Researcher: The target is a TauD/TfdA-like domain-containing protein from Providencia.

Target sequence: MPTNKSTPYIFLSEEIAVILQEKSYQLALKGGPQEKGNQKLAEDIATELFELFNDNDKKLINDYITGKITHLVFDGFLNTDIDGNPIKLPQENQFPTLEELEADIEVLKLASQEQIILALLNETTFAFDSENEGKIVRIVANFRGGGTQKLASEAPDGSSHSGKAVVPHTEDPYYSSTKVEQGHSPSPSSLILTARWNPLSETTKVAPIEQVLSQLSKEEIVALASENFNFRAAKTASEGKSAGGTHIAILSLSHEGKLTANYNSERFSVDPAASKFIKDTYTKFSQLTAEIEFEEINLQPNRTLVINNPLSFHCRDTVKDNRRVLVRIFGYRKNVDYLLINQDPLIVKG

Starting minibinder: VKEEFRELVREVEDEVENEPDGKKAMRKVIRKQRDFLEEYPGDDMDGLRRYAQVIEYMFREDAGDPNEEQKDLLRATLEFLRDILRKLN

Co-folded model of the target and the binder:
Amino acid sequence: MPTNKSTPYIFLSEEIAVILQEKSYQLALKGGPQEKGNQKLAEDIATELFELFNDNDKKLINDYITGKITHLVFDGFLNTDIDGNPIKLPQENQFPTLEELEADIEVLKLASQEQIILALLNETTFAFDSENEGKIVRIVANFRGGGTQKLASEAPDGSSHSGKAVVPHTEDPYYSSTKVEQGHSPSPSSLILTARWNPLSETTKVAPIEQVLSQLSKEEIVALASENFNFRAAKTASEGKSAGGTHIAILSLSHEGKLTANYNSERFSVDPAASKFIKDTYTKFSQLTAEIEFEEINLQPNRTLVINNPLSFHCRDTVKDNRRVLVRIFGYRKNVDYLLINQDPLIVKG
Amino acid sequence: VKEEFRELVREVEDEVENEPDGKKAMRKVIRKQRDFLEEYPGDDMDGLRRYAQVIEYMFREDAGDPNEEQKDLLRATLEFLRDILRKLN
């Protein structure tokens, strides 16, 4: 009998929240996650902070690291700006551009906070050369249209810069969830999200891949581990410059002994030469992924969601308010092999 | 490599047809796959390597399963190996 599992929450003590705010601004003022040296500083901060968490929270942190938890919420960050004032939502006619958000100290503070949280989870903040132009901080907002609220000029796509609903997926690249494959680095170990603004409390939806896998036979799981699947290239620059791939597997086994996935229902297809059983399995898998119950997480400036990317599907509905802005960065676990482009900040070939 | 892989497939076919104990058959197949992969460590066998890891995982999770489910896993293994063999041509 399937049951929905509650999202684990770590509620920050006041002491931890104050330290996180102070240290996050220190890193932001140095340039945020893109700044050489900030990864090491974030790691030092995280080491000191870990000792301040109670035993239950330490267990949750360790359970995320080992893959026992597929997503985790940190709640109770301070809701004040650098000057100590309440967070303010700008007027629509004064809403910042992408470039202004990328330079905004408050956005860099949220990104630096995320870098510290990833370091707490023993992950290195990084970017792909192919995604987001090698920039570590991704601004998730409706710049291109396709949301409920219209823009003056609309050119929506499937990217996080569009307001269209996003289908269940894991993060690109899709060649492998566990290793370098076909000349590409593996998918991220984590994505982490915090809202700059979310006035209508629009949710991010997350579900463990196990909710799909538990409904498959052993033969079907084995079929999804075969190299019988293809995915198309990203269609536009705003979707990234990711190539397509052929003859890849959806499932792989991690070093920690967990089944992991790489998948996107809009971009994937089964190889035409695959057997009827593999084609039928893919149809079933795709249908289940669309039908499972996703837990809805309301992101706000005081709350951060970390998603164990290879162990979870995530998605969202059509964007309702164009003032919704999320800040996203990626993390890699320390044991991941990748194709290095730059050591610090870590940039890898996607 | 192709001829040695064909022999692996034949050995698995023999286990499917002739071994009534699914766990015993699966242990032999897992051993034979490991031995093949140790002899052929190149990247051209990465698909089999990934698959073999998943098969071993599923077998360990099956410790208490009925013999018929073990034989189902054995048959799935054979189908996958045949799929790889077709692609080597």
């Amino acid at each position: 009998m399937p049951t929905n599992k509650s999202t684990p929450y770590i509620f920050l003590s006041e002491e931890i929240a104050v330290i996180l705010q102070e240290k996050s601004y220190q890193l932001a003022l140095k340039g945020g996650p893109q700044e050489k040296g900030n990864q090491k500083l974030a790691e030092d901060i995280a080491t000191e902070l870990f000792e301040l968490f109670n035993d239950n929270d330490k267990k949750l942190i360790n359970d995320y690291i080992t893959g026992k938890i597929t997503h985790l919420v940190f709640d109770g960050f301070l809701n004040t700006d650098i000057d100590g004032n309440p967070i303010k939502l700008p007027q629509e006619n004064q809403f910042p551009t992408l470039e202004e958000l990328e330079a905004d100290i408050e956005v860099l503070k949220l990104a630096s906070q995320e870098q510290i949280i990833l370091a707490l989870l023993n992950e290195t903040t990084f970017a792909f050369d192919s995604e987001n132009e090698g920039k570590i901080v991704r601004i998730v907002a409706n710049f291109r249209g396709g949301g409920t609220q219209k823009l003056a000029s609309e050119a929506p796509d499937g990217s996080s810069h569009s307001g269209k609903a996003v289908v269940p997926h894991t993060e690109d690249p899709y060649y492998s969830s566990t290793k370098v494959e076909q000349g590409h680095s593996p998918s991220p170990s984590s994505l982490i999200l915090t809202a700059r603004w979310n006035p209508l409390s629009e949710t991010t939806k997350v579900a463990p891949i196990e909710q799909v896998l538990s409904q498959l036979s052993k033969e079907e799981i084995v079929a999804l581990a075969s190299e019988n699947f293809n995915f198309r290239a990203a269609k536009t620059a705003s979707e990234g410059k990711s190539a397509g791939g052929t003859h890849i597997a959806i499932l792989s086994l991690s070093h920690e002994g967990k089944l992991t996935a790489n998948y996107n229902s809009e971009r994937f297809s089964v190889d035409p030469a695959a057997s009827k059983f593999i084609k039928d399995t893919y149809t079933k898998f795709s249908q289940l992924t669309a039908e499972i119950e996703f837990e809805e997480i309301n992101l706000q400036p005081n709350r951060t969601l970390v998603i164990n990317n290879p162990l979870s599907f995530h998605c969202r509905d059509t964007v309702k308010d164009n003032r919704r802005v999320l800040v996203r960065i990626f993390g890699y676990r320390k044991n991941v092999d990748y194709l290095l482009i730059n050591q610090d900040p870590l940039i890898v070939k996607g | 490599v192709k001829e040695e892989f064909r022999e692996l497939v034949r050995e698995v076919e023999d286990e499917v047809e002739n071994e009534p104990d699914g766990k015993k058959a699966m242990r032999k197949v897992i051993r034979k796959q490991r031995d093949f992969l140790e002899e052929y460590p190149g990247d051209d066998m990465d698909g089999l390597r990934r698959y073999a890891q998943v098969i071993e995982y599923m077998f360990r999770e099956d410790a208490g399963d009925p013999n018929e489910e073990q034989k189902d896993l054995l048959r799935a293994t054979l189908e996958f190996l045949r799929d790889i063999l077709r692609k080597l041509n």

Modeller: All structures and effects on binding here are computed predictions, with nothing measured experimentally.

Researcher: The first trial is Asp72Ser, in the binder's helix 4. What happens?

Modeller: Predicted binding is essentially unchanged. Serine replaces a like-charge pairing with the target's Glu219 by a hydrogen bond and packing. That looks favorable but brings no clear gain, so the start remains the parent sequence.

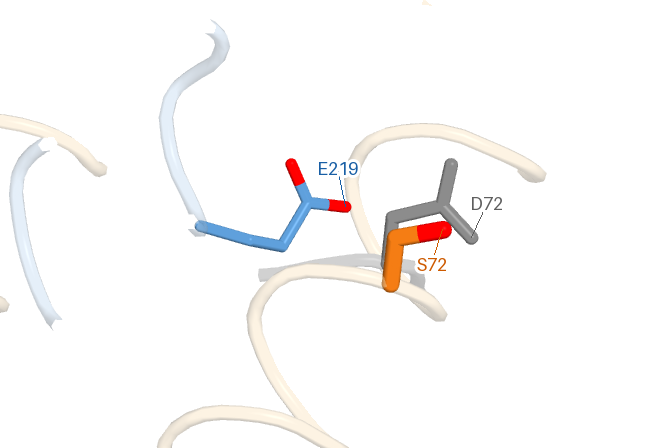
Asp72Ser beside target Glu219, with the old side chain gray, the new one orange and the target blue. In every panel, a dashed line is a polar contact in that particular model; some don't hold up in repeat predictions, and the text doesn't count them.

Researcher: What about Arg75Tyr, in the same helix?

Modeller: The swap is predicted to be tolerated, without benefit. Neither side chain keeps a steady contact with the target, and Arg75 stays.

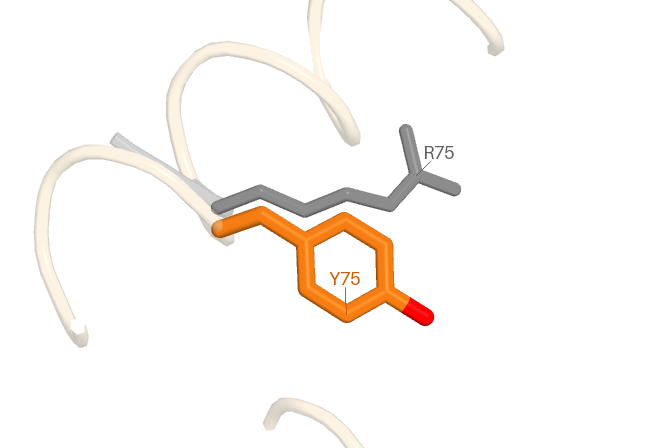
Arg75Tyr, with no target residue near enough to draw.

Researcher: And Val54Tyr, in helix 3?

Modeller: Predicted binding is far weaker. Valine rests against the target's Ala225 and Leu259, whereas the tyrosine variant has no reliable bound arrangement. This hydrophobic patch probably lacks room for a ring.

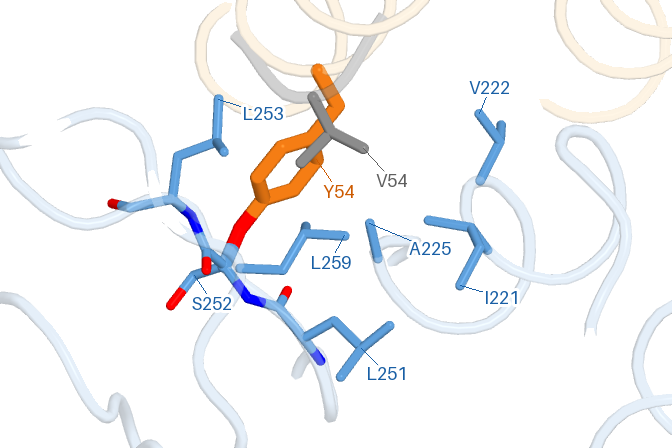
Val54Tyr among target residues including Val222, Ala225 and Leu259.

Researcher: How does Gly47Glu + Glu79His fare, in helices 3 and 4?

Modeller: Predicted binding is improved, and this becomes the parent sequence. Gly47 only grazes the target's Glu227; glutamate lies against it and hydrogen-bonds to its backbone, despite their like charges. His79 hydrogen-bonds to target Ser275, where Glu79 has no steady partner. Binder Arg86 also reaches target Ala273, while some packing on target Ser226 and Ser252 goes. Either swap could supply the gain.

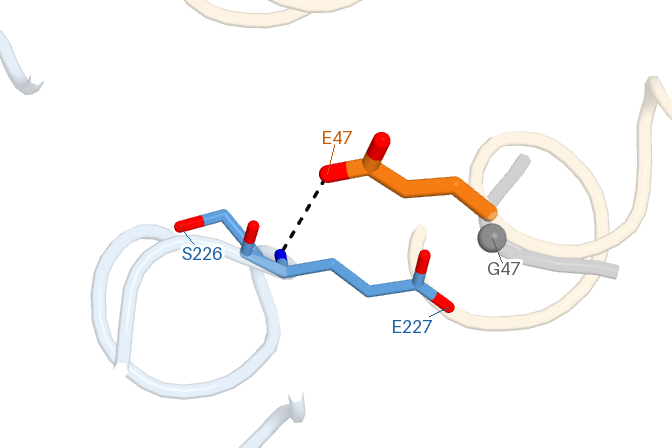
Gly47Glu beside target Ser226 and Glu227.

Researcher: What does Asp72Pro + Asp83Glu do in helix 4?

Modeller: It is predicted to impair binding severely. Pro72 still touches target Glu219, and Glu83 keeps the hydrogen bond to target Asn228. However, binder Asp65 loses its salt bridge to target Lys218, and binder Phe80 leaves target Phe277. Proline may distort the helix, though this trial cannot separate the swaps.

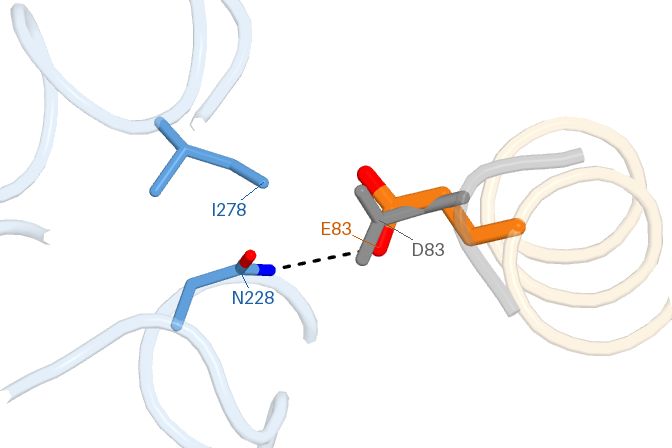
Asp83Glu near target Asn228 and Ile278.

Researcher: And Val54Met + Phe80Trp, in helices 3 and 4?

Modeller: Predicted binding is greatly reduced. In the parent sequence, Val54 meets the target's Val222, Ala225 and Leu259, while Phe80 meets its Val222, Ala223, Phe277 and Ile278. With both enlarged, the binder cannot be placed with confidence. Crowding at either site is plausible.

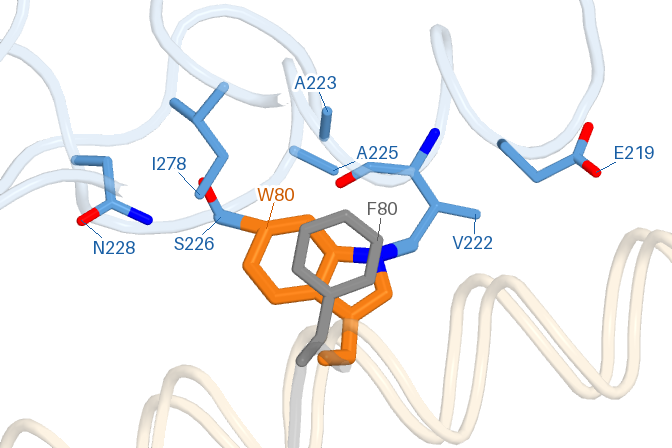
Phe80Trp among target residues including Val222, Ala223 and Ile278.

Researcher: What about Met58Trp, in helix 3?

Modeller: It is predicted to be highly damaging. Flexible methionine fits against target Lys218 and Ile221; with tryptophan, no dependable complex emerges. The rigid ring is probably too bulky.

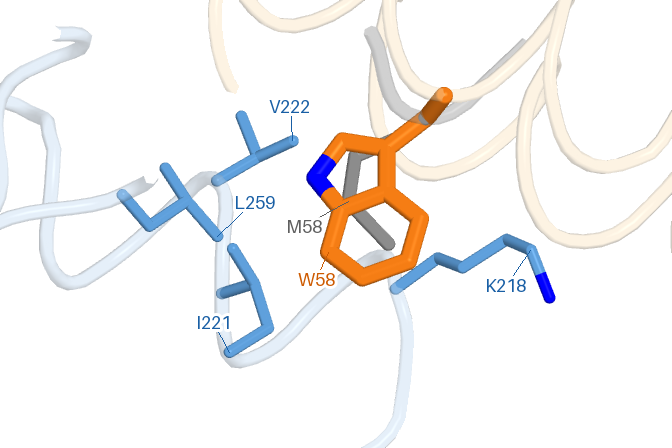
Met58Trp near target Lys218, Ile221, Val222 and Leu259.

Researcher: What comes of Asp72Lys + Leu73Phe, in helix 4?

Modeller: Predicted binding is stronger, and both swaps join the parent sequence. Lys72 keeps contact with target Glu219 without aspartate's repulsion, although binder Glu69 now sits near that charge. Leu73 hardly reaches the target's Lys218 and Val222, whereas phenylalanine covers both, plus Glu219. Since removing the charge with Asp72Ser changes little, the ring may matter more, but neither swap is isolated.

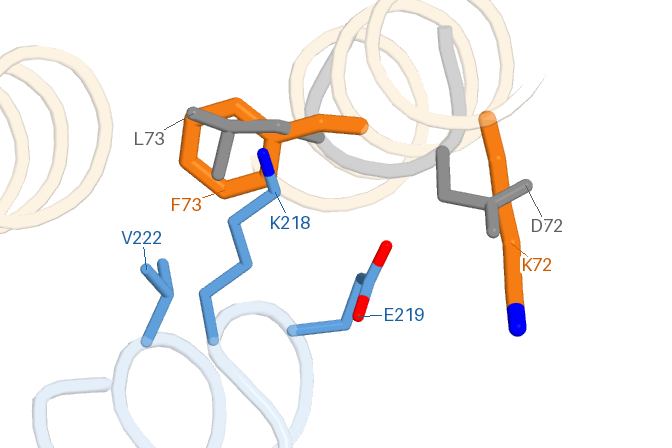
Asp72Lys + Leu73Phe beside target Lys218, Glu219 and Val222.

Researcher: And Val54Trp, in helix 3?

Modeller: Predicted binding is much weaker. Valine's fit against target Val222 and Ala225 gives way to an uncertain placement of the binder. As with tyrosine, the likely problem is size.

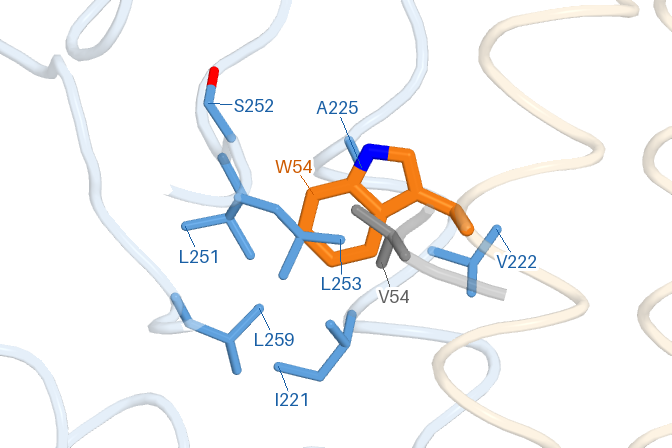
Val54Trp among target residues including Val222, Ala225 and Leu259.

Researcher: How about Asp62Ala + Phe80Tyr, in helices 3 and 4?

Modeller: The pair is predicted to impair binding. Ala62 still touches target Lys218, and Tyr80 keeps phenylalanine's hydrophobic partners. Elsewhere, binder Asp46 loses its salt bridge to target Lys179, and binder Arg50 its hydrogen bond to target Ser252. The contacts do not reveal which swap is responsible.

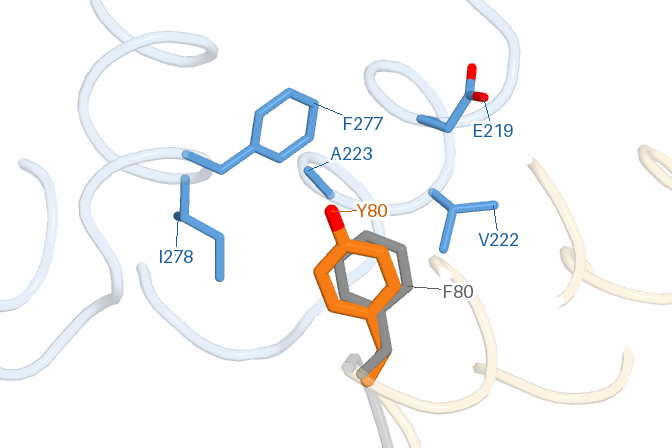
Phe80Tyr with target Val222, Ala223, Phe277 and Ile278.

Researcher: What does Glu47Ala + Met58Val do in helix 3?

Modeller: Predicted binding is about the same, so the parent sequence stands. Valine retains methionine's contacts with target Lys218 and Ile221. Alanine gives up the backbone hydrogen bond to target Glu227, and binder His79 loses its bond to target Ser275. Those bonds seem dispensable here, unless valine compensates.

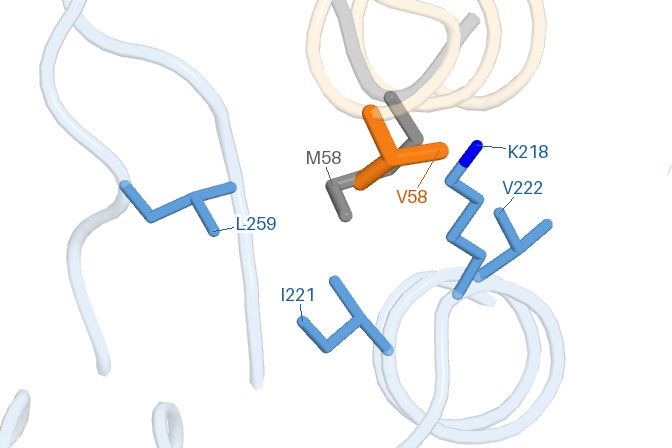
Met58Val near target Lys218, Ile221, Val222 and Leu259.

Researcher: And Phe73Tyr, in helix 4?

Modeller: Predicted binding is reduced. The ring keeps the target's Lys218 but loses its Glu219 and Val222, and binder Asp46 no longer pairs with target Lys179. The added hydroxyl may be hard to accommodate against this partly nonpolar surface.

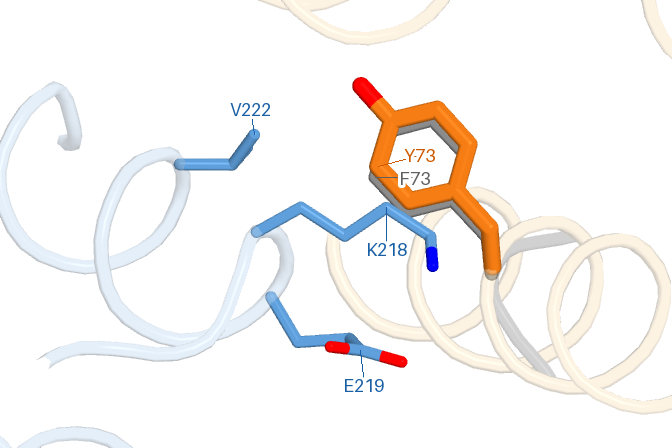
Phe73Tyr beside target Lys218, Glu219 and Val222.

Researcher: What about Arg50Gln + Phe73Ile, in helices 3 and 4?

Modeller: Together they are predicted to be very damaging. Arg50 forms salt bridges with the target's Glu181 and Glu227 and a hydrogen bond to its Ser252; neutral glutamine merely touches target Lys179. Ile73 loses target Glu219 and Val222. Lost charge pairing and thinner packing could both contribute.

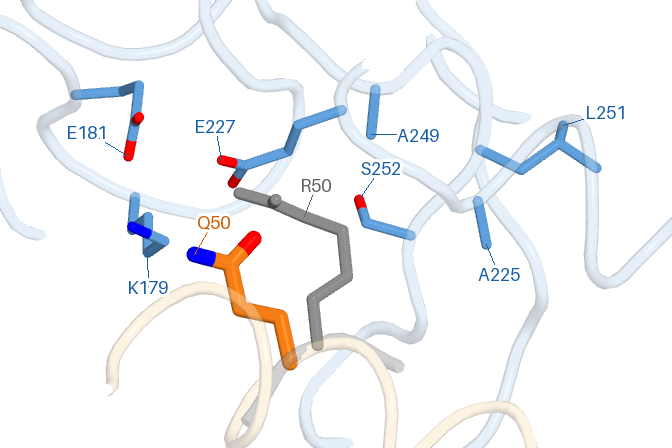
Arg50Gln among target residues including Lys179, Glu181, Glu227 and Ser252.

Researcher: How does Glu47Asp fare, in helix 3?

Modeller: Predicted binding is far weaker. Aspartate stays against target Glu227 but loses the backbone hydrogen bond, and binder Asp46 loses its salt bridge. Given that alanine is tolerated alongside Met58Val, the likely cost is keeping a repelling charge without the compensating bond.

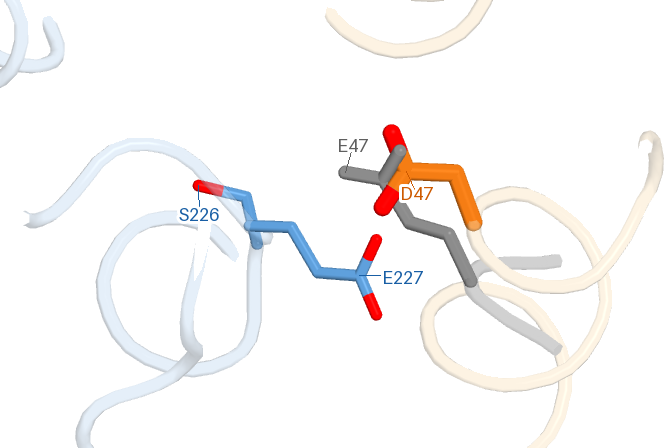
Glu47Asp beside target Ser226 and Glu227.

Researcher: And Met58Asp, further along that helix?

Modeller: This swap is predicted to impair binding greatly. Aspartate still touches target Lys218 and Ile221, so the contacts alone do not explain it. Partly burying a charge beside isoleucine may be costly in a way that methionine and valine avoid.

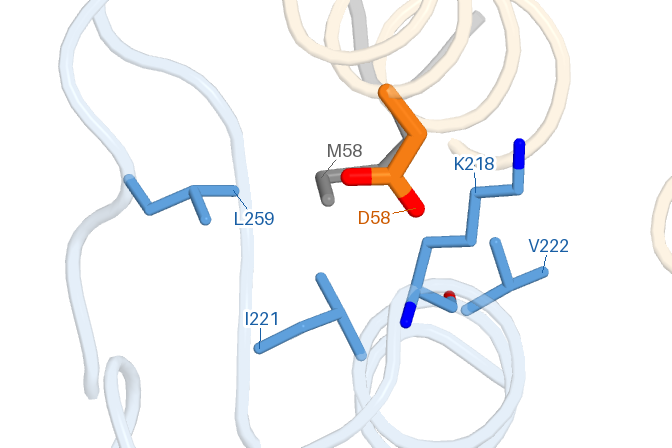
Met58Asp near target Lys218, Ile221, Val222 and Leu259.

Researcher: What about Tyr51Val, also in helix 3?

Modeller: Predicted binding is far stronger, and the swap enters the parent sequence. Tyrosine presses against target Val222, Ala225 and Ser226, which valine only brushes, while binder Arg50 gains contact with target Ala225. Removing the ring may let neighboring side chains settle more comfortably.

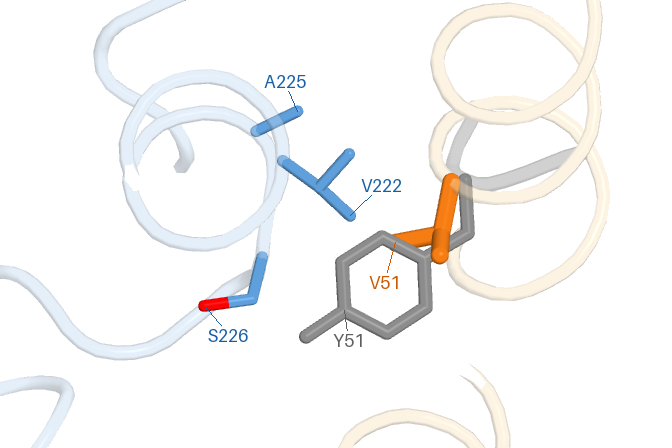
Tyr51Val beside target Val222, Ala225 and Ser226.

Researcher: Which design ranks best overall?

Modeller: The one carrying Gly47Glu + Tyr51Val + Asp72Lys + Leu73Phe + Glu79His. Its predicted binding is much stronger than the start's, with a confidently modelled interface.

Final sequence: VKEEFRELVREVEDEVENEPDGKKAMRKVIRKQRDFLEEYPGDDMDELRRVAQVIEYMFREDAGDPNEEQKKFLRATLHFLRDILRKLN

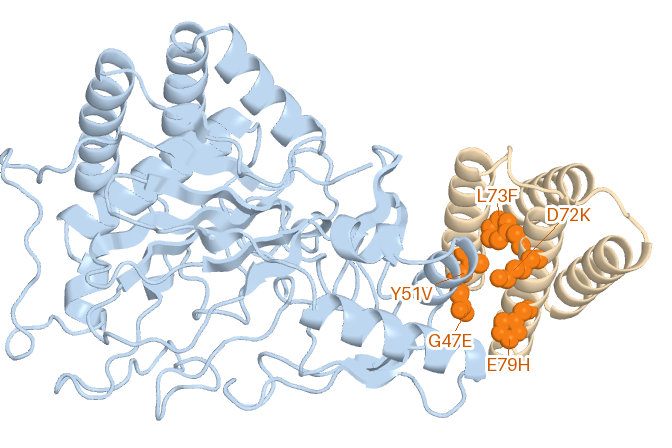
The final complex, with the target pale blue, the binder pale orange and side chains that differ from the start as orange spheres.

Researcher: So what does this target want from a binder?

Modeller: The predictions favor well-sized hydrophobic side chains on binder helices 3 and 4, facing the target around Val222. That means compact valines at 51 and 54, methionine or possibly valine at 58, and phenylalanines at 73 and 80.

Around that core, they favor keeping binder Arg50 between target Glu181 and Glu227. The best model also pairs binder Asp46 and Asp65 with target Lys179 and Lys218, and binder Asp83 and Lys87 with target Asn228, though no trial isolates these. Binder Glu47, Lys72 and His79 fit, but their individual value is uncertain.

In the binder, the predictions argue against aromatic rings at 54, tyrosine at 51 or 73, tryptophan or aspartate at 58, and aspartate at 47. Proline at 72 and larger rings at 80 are also suspect, on the evidence of paired swaps only.